User: The target is a LysR substrate-binding domain-containing protein from Streptomyces.

Target sequence: MQFEPLRTEDLFLIAAPGADIPGGDGEVALKELVDVGLLLPSRIHTIRQVVEAAFQQASLQPRVIGELESVLTLVSAVGADLGATVLPWSAARAILDVRNLEVRRIVEPAIQVKLSLCTSDHQPLSEPAHAVHDLFHELITDFG

Starting minibinder: SEYEMELKSNNGFVVVITYEENDDGTITVRFEEVSFKINPDGSVDRSSEDFKLFLAEVIYALF

The two are predicted to dock like this:
Amino acid sequence: MQFEPLRTEDLFLIAAPGADIPGGDGEVALKELVDVGLLLPSRIHTIRQVVEAAFQQASLQPRVIGELESVLTLVSAVGADLGATVLPWSAARAILDVRNLEVRRIVEPAIQVKLSLCTSDHQPLSEPAHAVHDLFHELITDFG
Amino acid sequence: SEYEMELKSNNGFVVVITYEENDDGTITVRFEEVSFKINPDGSVDRSSEDFKLFLAEVIYALF
């Protein structure tokens, strides 16, 4: 069992270009999100749990208008201005390179999510398998 | 032939990534509905849309 480094990331609000969302200068206060319609995954997903906990700790309630489980589906719906979503920075950064979206870091308070993982390869390593394994270790440890 | 790699998140979910060697020497790497290719020399076009979407999906699933 191999442990990857633990890292912490801020969560970002993701919205369509020109969407009517609060905040400015790349930031939005948590309390300003109470009237923003959010598209989020179900409660089994860590991102959903962390977002709900942050609102609850602030004595606020998120306005969840739909449940979508994948980044592709979430970003497609957000790009169509059907609502906003929340992504950790590394996922948001990857998406911003390929989609024209607005992004604002959630602040006051910032919402943080932690990543740690173990990798396991149950198959014999060939030259191509070594390449895949090395690439993934690099991506998970260095992307951010 | 087709192979797997498992990543385990801190909340206990297992993310399964599959990869397959193609006849042209490339490797297709898949997670659910996203995929990208590794070139025969082991390099990856990290600027490609496929790669960035794949990365976003796996990262999101691991949190």
């Amino acid at each position: 069992m191999q442990f990857e480094p633990l890292r912490t990331e801020d969560l970002f609000l993701i919205a369509a270009p020109g969407a009517d969302i609060p905040g400015g200068d790349g930031e939005v206060a948590l309390k300003e999100l109470v009237d923003v319609g959010l598209l989020l995954p179900s409660r089994i997903h860590t991102i959903r749990q962390v977002v709900e906990a942050a609102f609850q700790q602030a004595s606020l309630q998120p306005r969840v208008i739909g449940e979508l489980e994948s980044v592709l589906t979430l970003v497609s719906a957000v790009g169509a201005d059907l609502g906003a979503t929340v992504l950790p920075w590394s996922a948001a950064r990857a998406i911003l390179d390929v989609r024209n979206l607005e992004v604002r870091r959630i602040v006051e308070p910032a919402i943080q999510v932690k990543l740690s993982l173990c990798t396991s390869d149950h198959q014999p390593l060939s030259e191509p398998a070594h390449a895949v394994h090395d690439l993934f270790h690099e991506l998970i440890t260095d992307f951010g | 032939s087709e192979y797997e790699m498992e990543l385990k998140s801190n909340n206990g979910f297992v993310v399964v990534i599959t990869y397959e060697e193609n006849d042209d020497g490339t490797i297709t790497v898949r997670f659910e509905e996203v995929s990208f290719k590794i070139n025969p020399d082991g390099s990856v076009d990290r600027s490609s849309e496929d790669f960035k979407l794949f990365l976003a999906e796996v990262i999101y699933a691991l949190f």

Expert: Every structure and binding outcome here is a computed prediction, not a measurement.

User: Binder E49 touches target V98 and pairs with R99, while binder Y60 nestles among target P41, H45, I47, V71, L74, L87 and P88. Would the E49→P/Y60→H variant outcompete the starting design?

Expert: No, it is predicted to lose. P49 keeps V98 but gives up the salt bridge. H60 hydrogen-bonds to target E69's backbone, yet retains only P41 and V71 from the pocket. Either loss could be responsible.

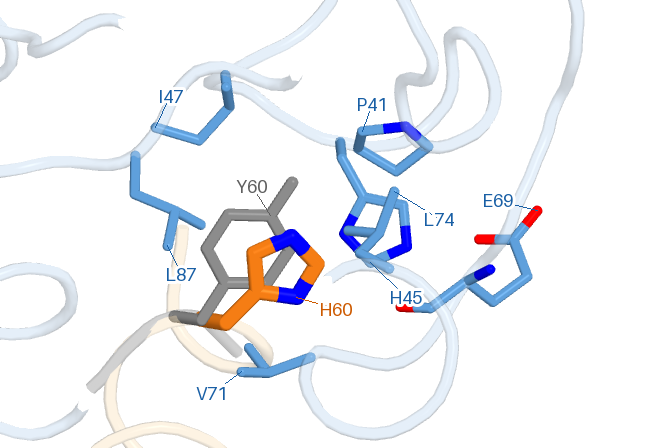
Y60→H near target P41, E69 and V71, with the old side chain gray, the new orange and target residues blue. These views use one predicted model apiece and draw its polar contacts as dashes; only those that persist from model to model count as bonds in the text.

User: Binder K8 pairs backbone to backbone with target C118. Judge K8→N: does binding drop?

Expert: No, predicted binding holds steady. N8 keeps that pairing and adds a hydrogen bond to C118, while binder N10 loses its backbone pairing with target S116. These changes may cancel.

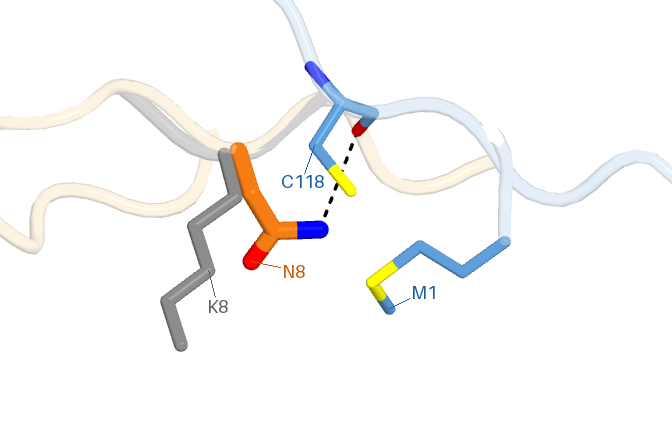
K8→N beside target M1 and C118.

User: Binder Y19 rests on target A129 and V132, and binder R46 forms a salt bridge with target E138. Tell me whether Y19→E/R46→H gains or loses affinity.

Expert: Neither; modelled affinity is about the same. E19 touches target P128 and A129, bonding to the latter's backbone, while H46 only grazes target L135. The new bond may offset the lost bridge.

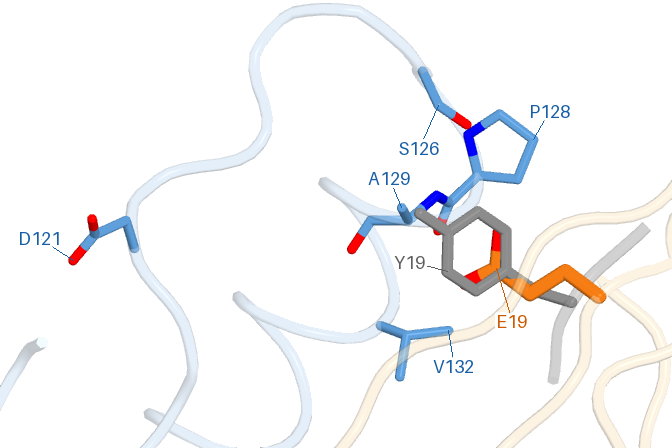
Y19→E near target P128, A129 and V132.

User: Binder V34 leans on target L72. Would you expect V34→D to loosen the hold?

Expert: No, the predicted hold is unchanged. D34 makes no lasting target contact, suggesting that this small hydrophobic contact is dispensable.

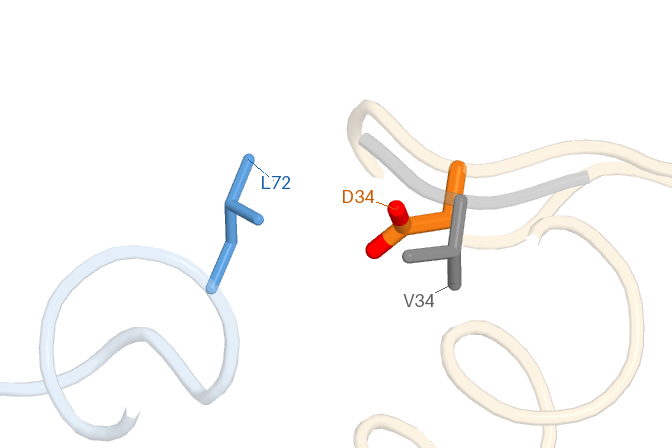
V34→D beside target L72.

User: Binder Y60 fills its pocket, and nearby F63 lies against target E9, I47, P88 and V113 through L115. Would Y60→K/F63→K outcompete the incumbent?

Expert: No, it is predicted to lose badly. The binder cannot be placed reliably, so its new contacts are unknown. Charged lysines probably suit these largely hydrophobic sites poorly, though their separate effects are unresolved.

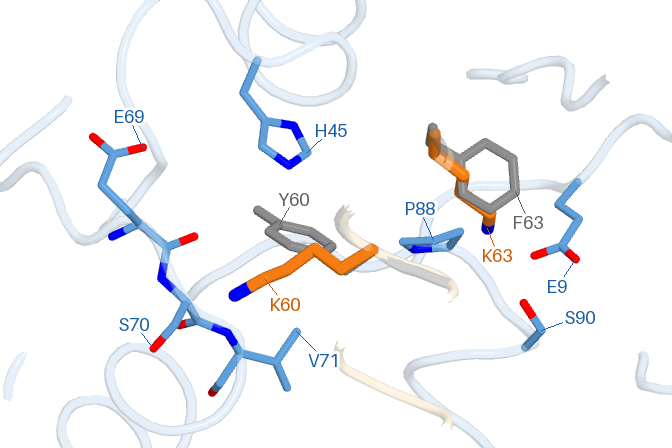
Y60→K/F63→K laid onto the earlier pose, near target E9, H45, V71 and P88.

User: Binder F51, in the helix, touches target L139, and terminal F63 has target E9 among its neighbours. Does binding drop with F51→L/F63→Y?

Expert: No, computed binding stays level. L51 still reaches L139, and Y63 keeps the ring's contacts while hydrogen-bonding to E9. Both replacements seem to preserve enough hydrophobic packing.

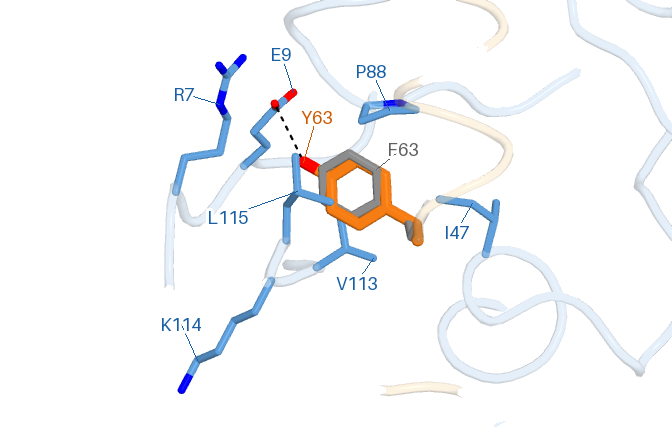
F63→Y among target E9, I47, P88 and V113.

User: On the binder's strands, I17 touches target F136 and F36 touches target L135. Does I17→H/F36→W gain or lose affinity?

Expert: It loses predicted affinity. H17 still meets F136, and W36 reaches both L135 and F136. Polar histidine may suit this greasy patch poorly, or tryptophan may crowd it.

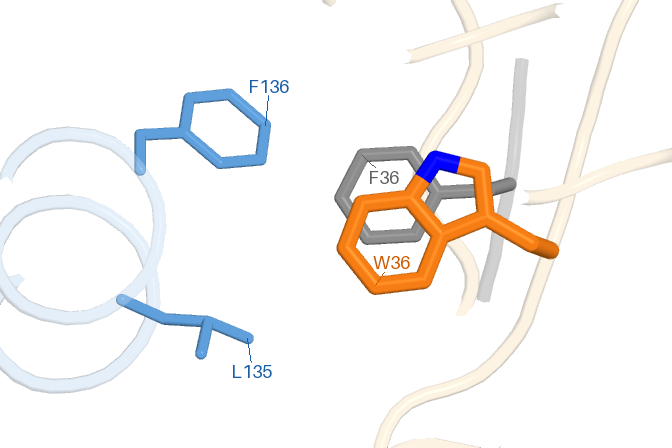
F36→W against target L135 and F136.

User: Binder N11, in a loop, hydrogen-bonds to target T46. Binder K52, in the helix, touches target V98 and pairs with D97. Would you expect N11→H/K52→R to loosen the hold?

Expert: No, the modelled hold tightens, and this variant replaces the starting design as incumbent. H11 keeps the T46 bond, packs against that residue and bonds to target K114's backbone. R52 lies against target A94 and V98, here without the salt bridge. Better loop anchoring may help, but neither mutation is tested alone.

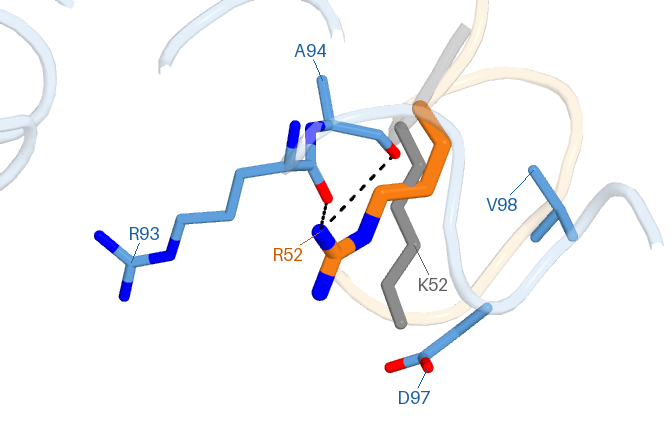
K52→R near target A94, D97 and V98.

User: Binder Y3 touches target P124, and binder Y19 now covers target P128, A129 and V132. Would Y3→E/Y19→F outcompete the incumbent?

Expert: Yes, it is predicted to, and both mutations carry forward. E3 hydrogen-bonds to target S126, while F19 keeps the same partners without a hydroxyl. The gain could come from the new bond, the less polar ring, or both.

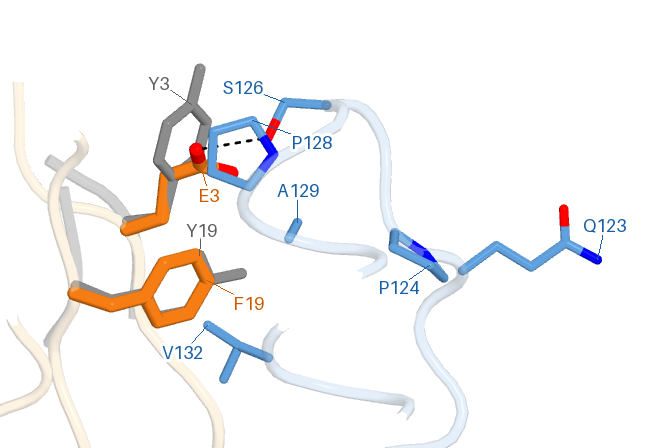
Y3→E/Y19→F near target P124, S126, P128 and V132.

User: Binder N10 pairs with target S116's backbone and touches L6 and L115; binder F19 covers target P128, A129 and V132. Judge N10→Y/F19→V: does binding drop?

Expert: Yes, predicted binding drops. Y10 trades its hydrogen bonds and packing for contact with target F3, and the smaller V19 misses P128. Lost loop anchoring and thinner packing may both contribute.

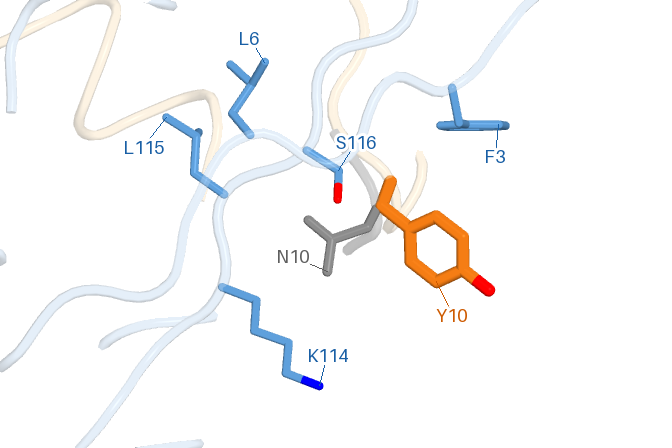
N10→Y near target F3, L6 and S116.

User: Binder K8 still pairs with target C118's backbone. Does K8→N gain or lose affinity on this incumbent?

Expert: It loses affinity in this prediction. N8 keeps the pairing and rests against C118, but binder M5 and L7 both lose target F136. That shift along the strand may explain why a previously neutral mutation now hurts.

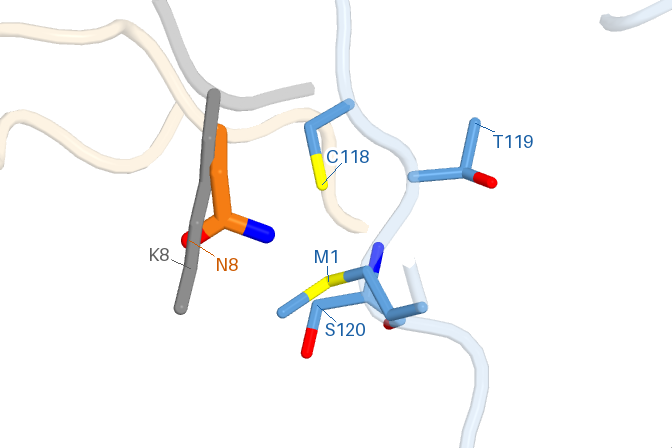
K8→N near target C118, T119 and S120.

User: Binder M5 contacts target T119, H133 and F136, while binder F13 only brushes target I44, H45 and T46. Would M5→I/F13→N loosen the hold?

Expert: No, the expected hold is much the same. I5 touches target A129 and H133, and N13 skims T46. Another hydrophobic side chain appears workable at position 5. The incumbent stays.

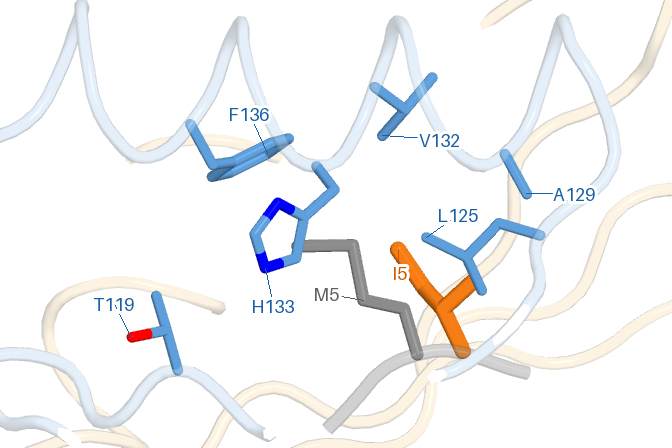
M5→I near target T119, A129, H133 and F136.

User: Binder F13 makes only glancing contact with target I44 through T46. Would F13→K outcompete the incumbent?

Expert: Yes, it is expected to win, and it becomes the incumbent. K13 hydrogen-bonds to I44's backbone, and binder F63 gains packing against target T46. A long, flexible donor probably suits this backbone better than a poorly engaged ring.

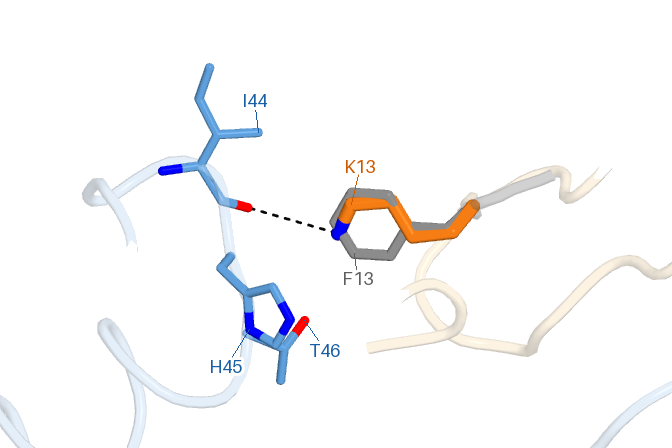
F13→K beside target I44, H45 and T46.

User: Binder E21 touches target P128. Binder E57 lies against target S70, V71 and L72, bonding to the backbone of the last two. Does binding drop with E21→Q/E57→D?

Expert: No, modelled binding holds steady. Q21 keeps P128, while the shorter D57 touches only L72 and loses both bonds. The contacts do not explain why this is tolerated.

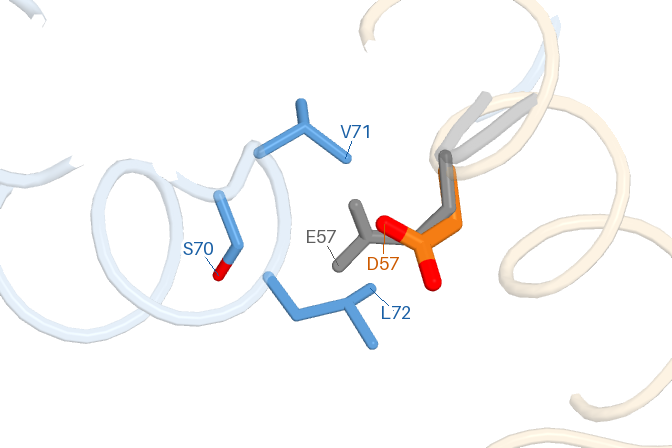
E57→D beside target S70, V71 and L72.

User: Binder S47, in a loop, grazes target V98, and binder E57 has those same backbone bonds. Tell me whether S47→K/E57→D gains or loses affinity.

Expert: Neither; computed affinity is essentially unchanged. K47 hardly reaches V98, and D57 touches target V71 and L72 without the bonds, again suggesting that they are dispensable.

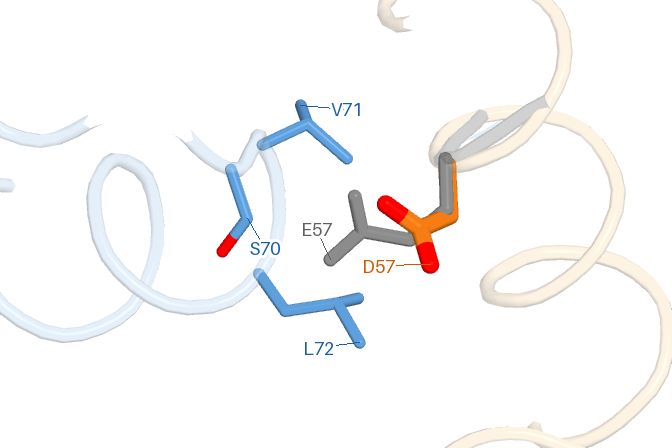
E57→D near target S70, V71 and L72.

User: Binder V34 touches target L72, and binder S47 skims target V98. Would you expect V34→L/S47→K to loosen the hold?

Expert: No, the predicted hold stays similar. L34 keeps L72, and K47 forms a salt bridge with target D97. Competition from water may limit that bridge's value.

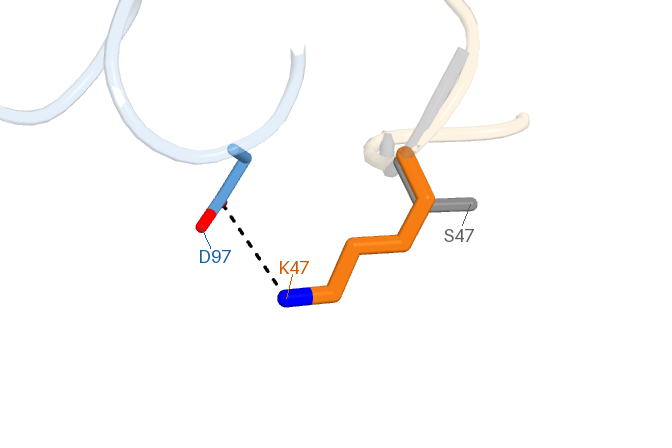
S47→K beside target D97.

User: Which design is best overall, and what does this target want?

Expert: The best carries Y3→E/N11→H/F13→K/Y19→F/K52→R. It is predicted to bind far better than the start, with a confidently modelled interface.

Final sequence: SEEEMELKSNHGKVVVITFEENDDGTITVRFEEVSFKINPDGSVDRSSEDFRLFLAEVIYALF

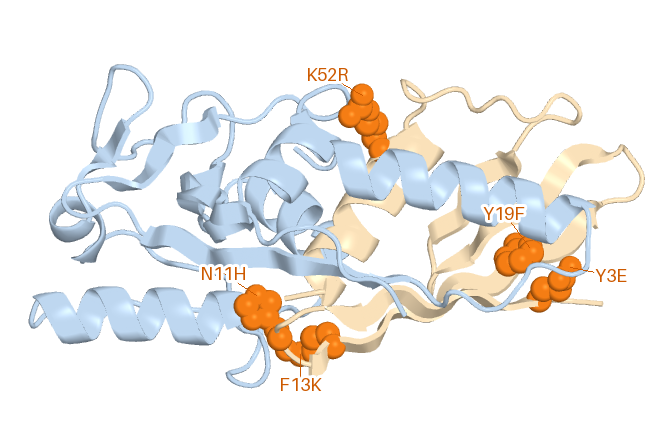
The final complex, with the target pale blue, the binder pale orange and mutated side chains as orange spheres.

The predictions favor large aromatics at binder positions 60 and 63, in the hydrophobic sites around target I47 and P88; position 63 accepts phenylalanine or tyrosine. They also favor nonpolar packing from binder 5, 7, 17, 19 and 36 along the target helix spanning P128 to F136, although glutamate is tolerated at 19 in one pairing.

Around that core, they favor hydrogen bonds to the target's backbone: binder K8 to target C118, N10 to target S116, H11 to target K114 and K13 to target I44. Binder E3 adds a bond to target S126. Of the retained mutations, only F13→K has its benefit isolated.

Changes at binder 34, 47 and 57 make little predicted difference. The predictions argue most strongly against lysines at both 60 and 63. They also disfavor E49→P/Y60→H, I17→H/F36→W and N10→Y/F19→V as pairs, and K8→N shows that a mutation harmless in one design can be costly in another.